A minibinder against a Hymenobacter SMI1/KNR4 family protein

The binder covered a patch on an SMI1/KNR4 family protein from Hymenobacter where aromatic and acidic helix residues adjoin a largely hydrophobic loop with exposed backbone groups. All structures and binding effects described here were predicted by computation, and none was measured.

Target sequence: MTAELDALLFALPLMPRPESSPFNAEGFVHQNGQAPPEYLQAMARYQGGAGQVGTAYLDLWEPADVLEANAAYQVEEFAPGFTIFGSDGGGMAYAFERTSGLIYAFPFIGMTMAEPATFRSHSFEGFLMGLATQGDQ

Starting binder sequence: NPPLIDFLRRLRKNPGMDPEDVIDELRRLVKETGDPELLEEFEDLVEDYEKSLGDEPAYYRFLNKVVRIFMR

The predicted pose of the binder on its target:
């Protein structure tokens, strides 16, 4: 994990992951599809959490909750092929495309039914840097 | 139906609107279509939502089913 990524996550901030509750990256990928290696590395060190990235707000879901949350929102029905891993704290969902691990955004209302998902980044660091320079709120 | 699509777009930008106000406005717009089958489908979706936990996922499931019947 790069020093830049670690600094972004700490500034967010995300709390350290307790040693008693280790992250199972292989289990996550089995359940939810591909994710960027940097996301898996970050979730091995930090818990999910929410806060500011520059002027943008990011709600990064705890990985253990991701499968159940996606089932509850019926993401497979309304946005097939995507796994939501967080949001802007409002109406915009952030998701991995399951086969590639690429990061997309789409609204919670309508998801990908009317408009295609918007590509954000091929990497988790790039995604966070994009938020830090944009201000999605 | 442009007014209905326009309302759904506005709702996407302000997801914190009171669900009761959203349902009332959606009902009004559905009735304006003059399509009794669409109204019946909409009211079934409202009933399902009102029987649910009423949490955020249930609300978004309801809204996405509404979007789906208009995209049909």
């Amino acid at each position: 994990m790069t020093a830049e990524l670690d600094a972004l996550l700490f500034a967010l901030p995300l709390m350290p992951r307790p040693e008693s509750s280790p992250f199972n990256a292989e289990g996550f990928v089995h359940q939810n599809g591909q994710a960027p290696p940097e996301y898996l590395q970050a979730m091995a060190r930090y818990q999910g959490g929410a806060g500011q990235v520059g002027t943008a707000y990011l709600d990064l879901w705890e990985p253990a909750d991701v499968l159940e949350a996606n089932a509850a929102y019926q993401v497979e029905e309304f946005a097939p092929g995507f796994t939501i891993f967080g949001s802007d704290g409002g109406g915009m969902a952030y998701a991995f495309e399951r086969t590639s691990g690429l990061i997309y955004a789409f609204p919670f209302i309508g998801m990908t039914m009317a408009e295609p998902a918007t590509f954000r980044s091929h990497s988790f660091e790039g995604f966070l840097m994009g938020l830090a320079t944009q201000g999605d709120q | 139906n442009p007014p209905l699509i326009d309302f759904l777009r506005r709702l996407r930008k302000n997801p914190g609107m009171d669900p009761e106000d959203v349902i009332d406005e959606l009902r009004r717009l559905v009735k304006e279509t003059g399509d009794p089958e669409l109204l019946e489908e909409f009211e079934d979706l409202v009933e399902d939502y009102e029987k649910s936990l009423g949490d955020e996922p249930a609300y978004y499931r309801f809204l996405n089913k509404v979007v789906r019947i208009f995209m049909r």

The 72-residue binder made most of its contacts through helix 4, which ran across target Ala72, Tyr73, Glu77 and Phe78 and the loop from Phe108 to Ala114. Helix 1 reached target Pro107 and Ile109. Every replacement was made in the binder, and each variant was compared with the reference, the best design up to that point.

Variant 1. Arg68 to Pro came out far behind in the prediction. In helix 4, arginine had formed a salt bridge with target Glu77 and lain against Phe78 and Met113. Proline kept only the Met113 contact, and binder Met71 lost touch with target Ala114. Proline lacks a backbone NH, so it probably disturbed the helix as well as removing the charge pair.

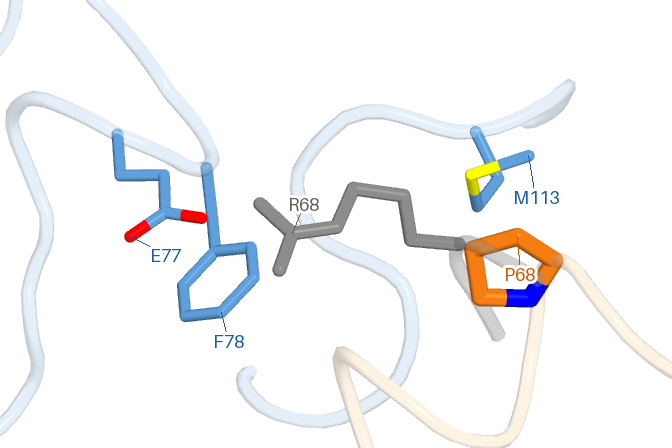
Arg68 to Pro, with the old side chain gray, the new one orange, and target Glu77, Phe78 and Met113 blue. Throughout, dashed lines are the polar contacts of just the one model drawn; the description keeps to bonds found in a majority of the models.

Variant 2. Arg9 to Val came out ahead in the prediction and became the reference. Neither side chain at this helix 1 position made steady contact with the target. Elsewhere, binder Met71 gained a contact with target Met113, while binder Pro15 lost one with target Gly91. These shifts did not clearly explain the improvement.

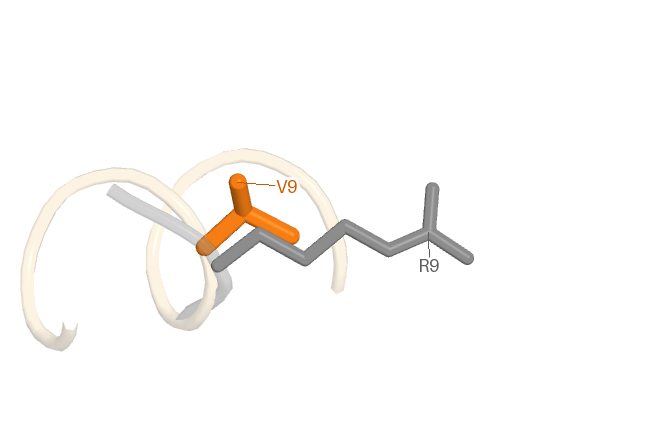
Arg9 to Val, with no target residue near enough to draw.

Variant 3. Arg68 to Gln left the prediction about level and was not kept. The salt bridge to target Glu77 became a hydrogen bond, and glutamine touched Phe78 as well as Met113, although binder Met71 lost its Met113 contact. A neutral polar residue apparently could stand in for the positive charge.

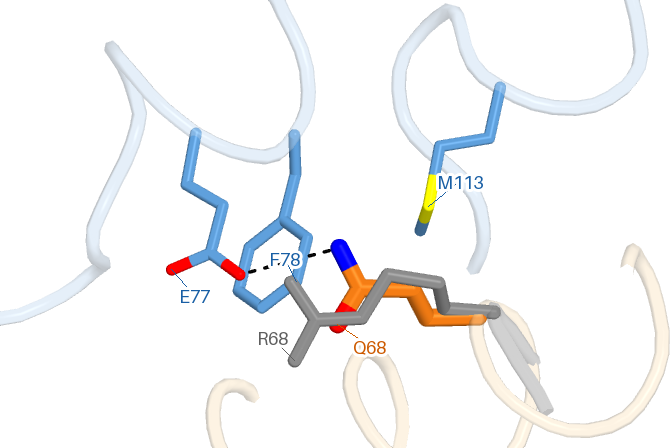
Arg68 to Gln beside target Glu77, Phe78 and Met113.

Variant 4. Tyr60 to Arg with Arg61 to Trp fell far behind in the prediction. In helix 4, Tyr60 had rested against target Tyr73, Phe108 and Ile109, and Arg61 had hydrogen-bonded to the backbone of target Ala72. The variant could not be placed reliably on the target. Putting a charge among hydrophobic groups was a plausible cost, but its effect could not be separated from that of the bulky tryptophan.

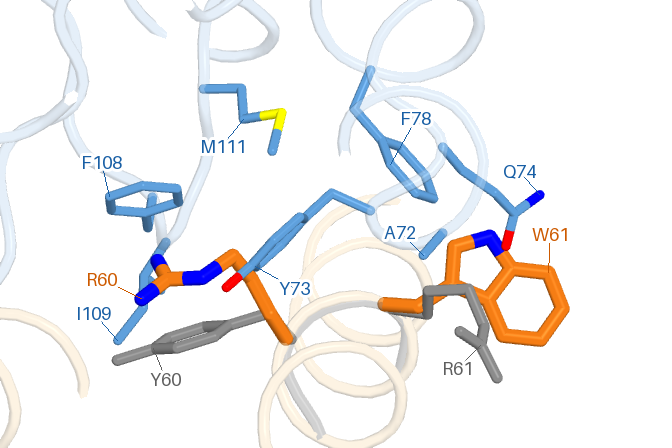
Tyr60 to Arg and Arg61 to Trp, laid onto the reference pose near target Ala72, Tyr73, Phe108 and Ile109.

Variant 5. Arg12 to Gln with Tyr60 to Ile moved ahead in the prediction, and both were carried forward. In helix 1, glutamine preserved arginine's contacts with target Pro107 and Ile109, including the hydrogen bond to the Ile109 backbone. Isoleucine stayed against target Tyr73 and Phe108 but no longer reached Ile109. Binder Leu11 also loosened from target Ile109, and Met71 from target Met113. The contacts alone did not account for the gain, and neither replacement could be credited individually.

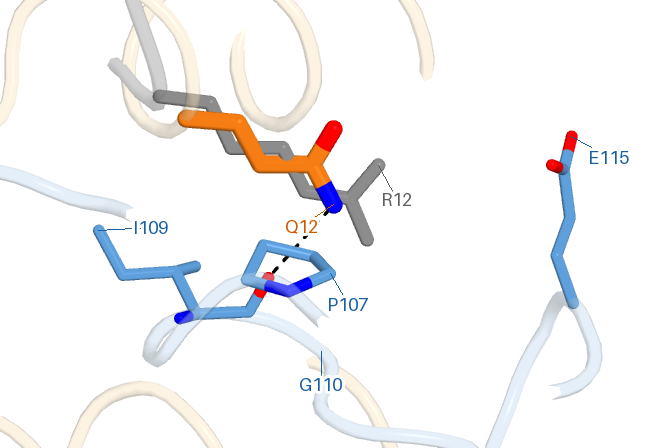
Arg12 to Gln near target Pro107, Ile109, Gly110 and Glu115.

Variant 6. Arg68 to Lys finished about even with the reference, which stayed in place. Lysine reproduced the salt bridge to target Glu77 and the contact with Met113, as might be expected of another long, positive side chain. Binder Val67 picked up a contact with target Gly110.

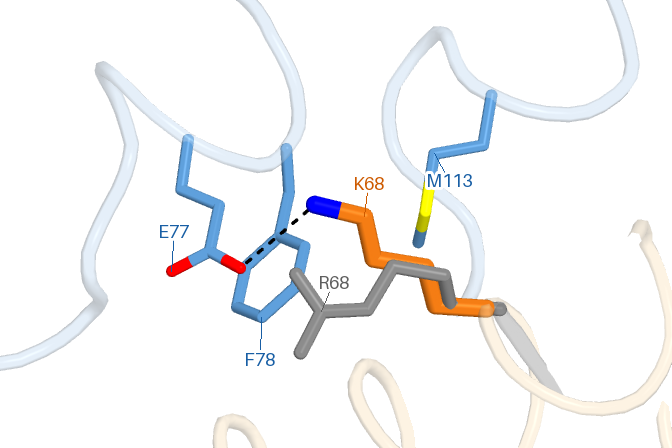
Arg68 to Lys beside target Glu77, Phe78 and Met113.

Variant 7. Glu56 to Phe with Arg68 to Lys made no appreciable difference to the prediction and was not adopted. At position 56 in helix 4, a hydrogen bond to target Tyr73 gave way to nonpolar contact with the same residue, while lysine again paired with Glu77. Binder Ile60 reached target Ile109, and Met71 reached target Met113. Tyr73 seemed to accept either kind of partner.

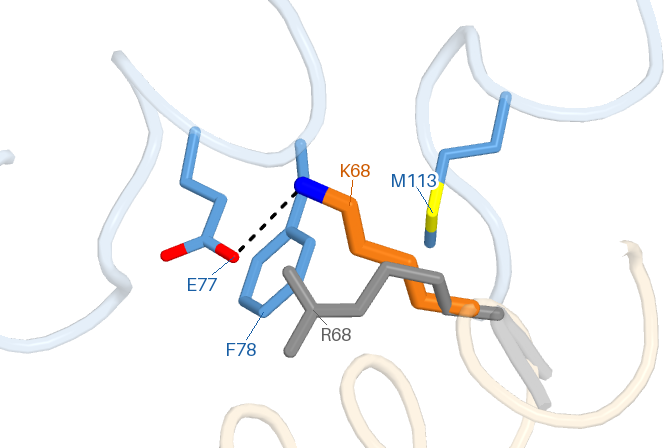
The Arg68 to Lys replacement of this pair, with target Glu77, Phe78 and Met113.

Variant 8. Leu11 to Pro with Arg68 to Lys came out behind in the prediction. Leu11 had only grazed target Ile109, and proline made no steady contact, but neighbouring Gln12 lost its hydrogen bond and its contacts with target Pro107 and Ile109. Lysine kept the salt bridge and had been neutral alone, so the likely cause was proline distorting helix 1.

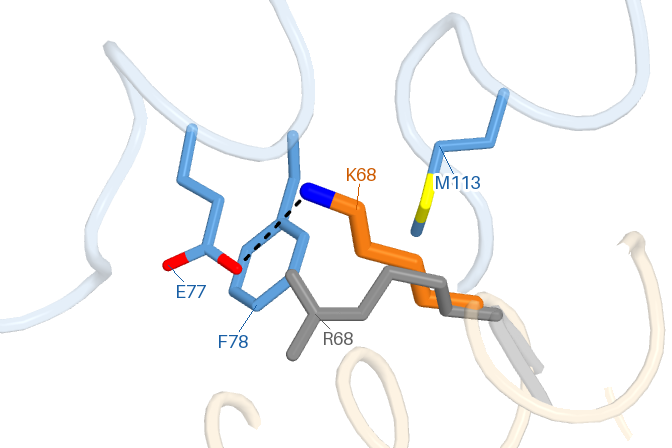
Target Glu77, Phe78 and Met113 around this variant's Arg68 to Lys replacement.

Variant 9. Asn64 to Met with Val67 to Met put the design behind in the prediction. From the middle of helix 4, asparagine had hydrogen-bonded to the backbone of target Phe108 and Gly110 while touching Phe78 and Met113. Met64 touched more of the loop but made neither bond. Position 67 shifted from target Met113 to Ile109 and Gly110, and binder Lys65 lost target Phe78. The added nonpolar contact apparently did not repay the lost bonds, though either replacement could have contributed.

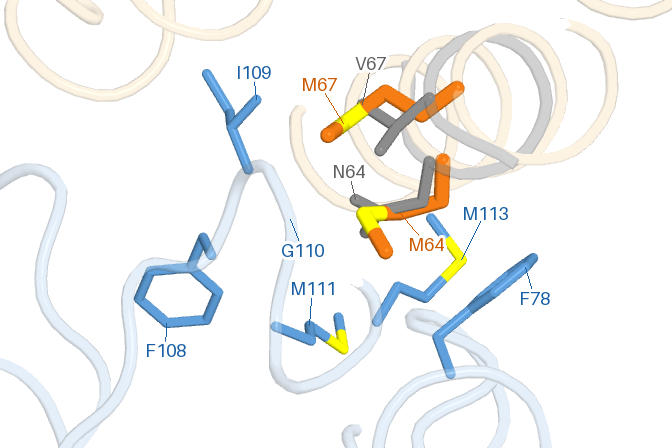
Asn64 to Met and Val67 to Met among target Phe78, Phe108, Ile109, Gly110 and Met113.

Variant 10. With Asn64 to Val and Arg68 to Asn, the design dropped far behind in the prediction. No dependable bound arrangement emerged. Valine's side chain cannot make Asn64's hydrogen bonds to the target loop, and asparagine at 68 may have been too short to reach target Glu77.

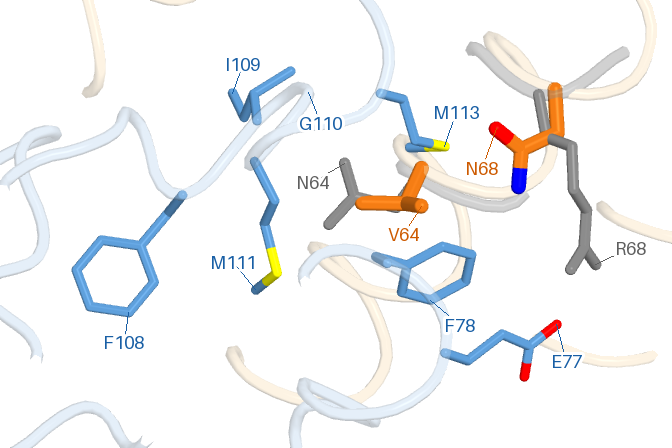
Asn64 to Val and Arg68 to Asn, overlaid on the reference pose near target Glu77, Phe78, Phe108 and Gly110.

Variant 11. Ser52 to Thr came out roughly level, and the reference stood. This binder loop position had no lasting target contact with either small hydroxyl side chain. New contacts from binder Pro15 to target Gly90 and from Val67 to target Gly110 brought no predicted advantage.

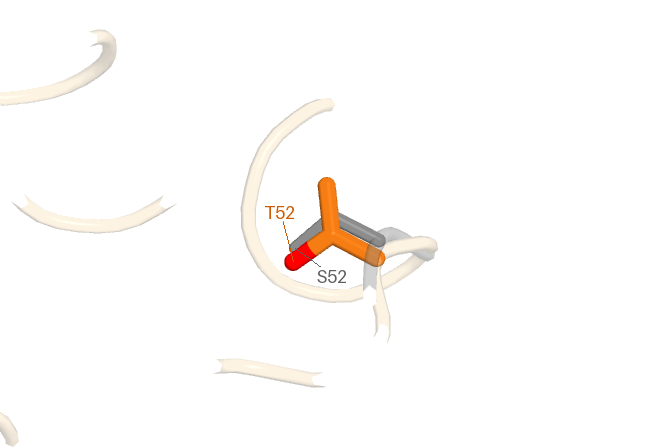
Ser52 to Thr, with no target residue close enough to show.

Variant 12. Arg61 to Ile was neither clearly ahead nor behind in the prediction, so arginine stayed. Isoleucine remained against target Tyr73 and Gln74 but gave up Ala72, including the backbone hydrogen bond. The two glycine contacts of variant 11 appeared again. The bond to Ala72 therefore seemed dispensable.

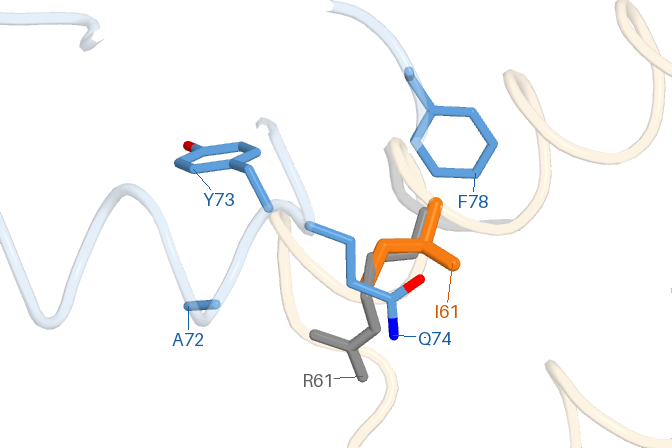
Arg61 to Ile near target Ala72, Tyr73, Gln74 and Phe78.

Variant 13. Gln12 to Tyr with Leu63 to Lys landed far behind in the prediction. Tyrosine touched target Gly91 and Pro107 but lost Ile109 and its backbone hydrogen bond. In helix 4, lysine still lay against target Ile109, bringing a charge to a contact that had been hydrophobic. Either change could have been costly, and new contacts from binder Ile60 and Arg68 did not compensate.

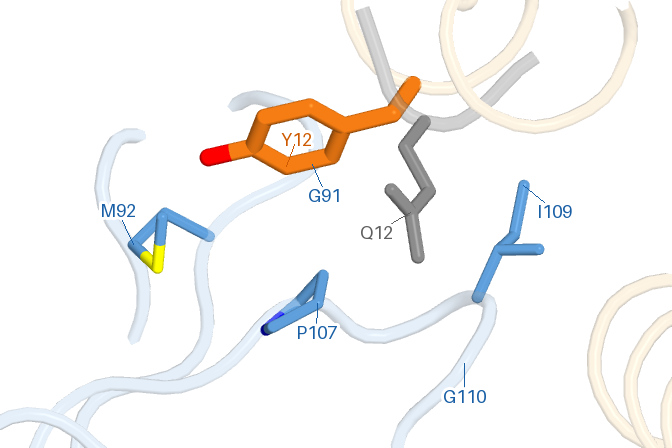
Gln12 to Tyr near target Gly91, Pro107 and Ile109.

Variant 14. Ile60 to Val with Asn64 to Tyr came out far behind in the prediction. Its placement on the target was too uncertain to read contacts from. Valine offered less surface for target Tyr73 and Phe108, and a tyrosine ring was probably too large for the site where asparagine had met the loop backbone.

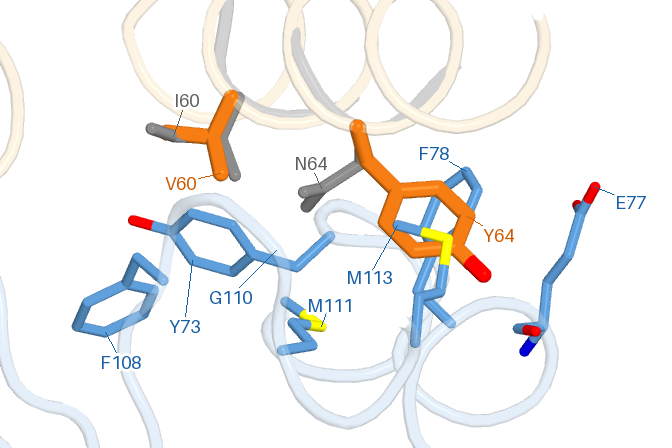
Ile60 to Val and Asn64 to Tyr, superimposed on the reference pose near target Tyr73, Phe78, Phe108 and Gly110.

Variant 15. Arg61 to Lys with Asn64 to Ser trailed far behind in the prediction, with no trustworthy model of the complex. Position 61 had already tolerated isoleucine, which made serine the likelier cause. Although polar, it was probably too short to bridge target Phe108 and Gly110 as asparagine had.

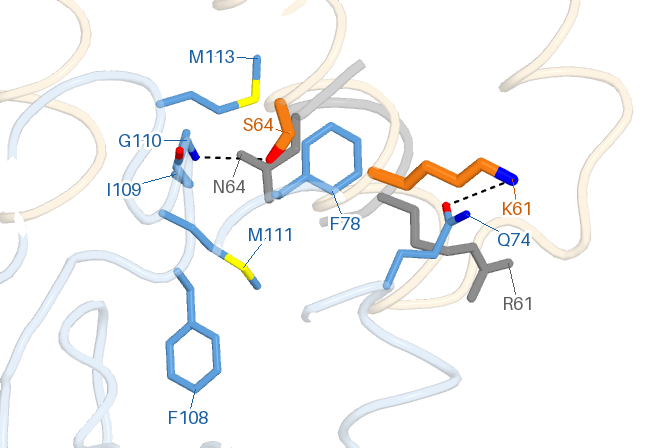
Arg61 to Lys and Asn64 to Ser with target Gln74, Phe78, Phe108 and Gly110.

Variant 16. Leu11 to Phe with Met71 to Asp ended behind in the prediction. Phenylalanine made fuller contact with target Ile109 than leucine had, and binder Ile60 reached it too. Near the end of helix 4, however, methionine's contact with target Ala114 dwindled to a faint brush of aspartate against Met113 and Ala114. A short, charged side chain probably suited that nonpolar edge poorly, though it was not tested alone.

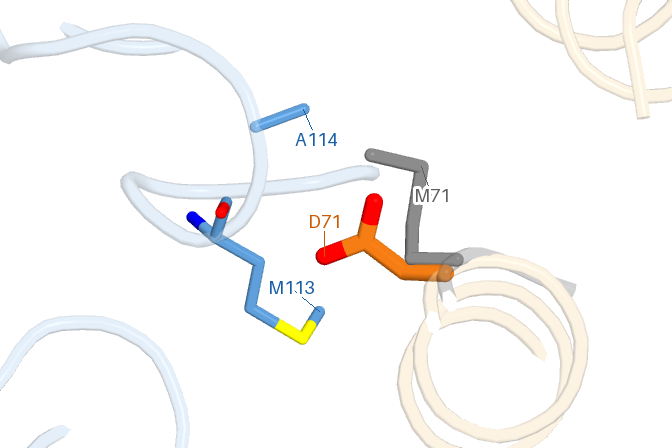
Met71 to Asp beside target Met113 and Ala114.

Variant 17. Glu56 to Asn with Asn64 to Asp left the design far behind in the prediction. Asn56 kept the hydrogen bond to target Tyr73. Asp64 retained target Phe78 and the bond to Gly110 but lost Met113 and the bond to Phe108, and binder Met71 came off target Ala114. Aspartate resembles asparagine in shape but cannot donate a side-chain hydrogen bond, which, along with its charge, probably explained much of the decline.

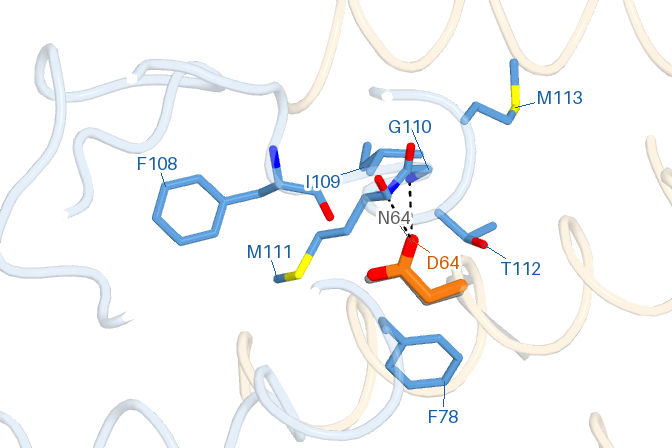
Asn64 to Asp among target Phe78, Phe108, Gly110 and Met113.

The best design overall was variant 5, carrying Arg9 to Val, Arg12 to Gln and Tyr60 to Ile. It came out far ahead of the starting binder in the prediction, with a confidently modelled interface.

Final binder sequence: NPPLIDFLVRLQKNPGMDPEDVIDELRRLVKETGDPELLEEFEDLVEDYEKSLGDEPAYIRFLNKVVRIFMR

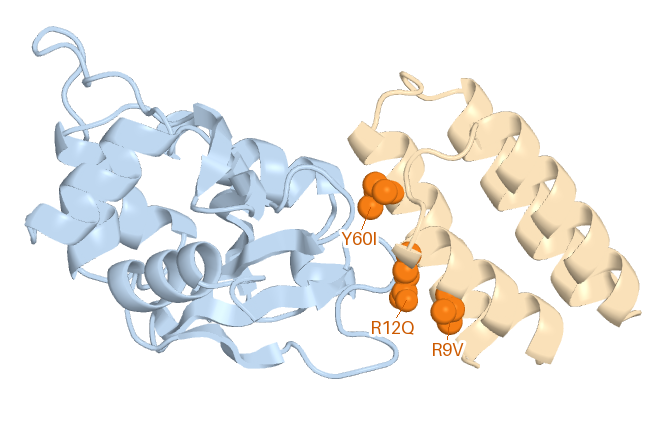
The final complex, with the target pale blue, the binder pale orange, and the replaced side chains Val9, Gln12 and Ile60 as orange spheres.

The predictions favored a binder that met the target loop's backbone with neutral amides: Asn64 for Phe108 and Gly110, and Gln12 for Ile109. Every variant that replaced Asn64 fell behind, although each also carried a second replacement. Around these bonds, the favored design placed hydrophobic side chains, with Ile60 on target Tyr73 and Phe108, Leu63 on Ile109, Val67 on Met113 and Met71 on Ala114. Away from the interface, valine was preferred to arginine at binder position 9.

Binder position 68 accepted Arg, Lys or Gln, all long and polar enough to engage target Glu77, and positions 56 and 61 tolerated Phe and Ile, respectively. The predictions disfavored proline in either contacting helix, along with variants that lost the hydrogen bonds to the target loop or put charges at the hydrophobic positions 60, 63 and 71.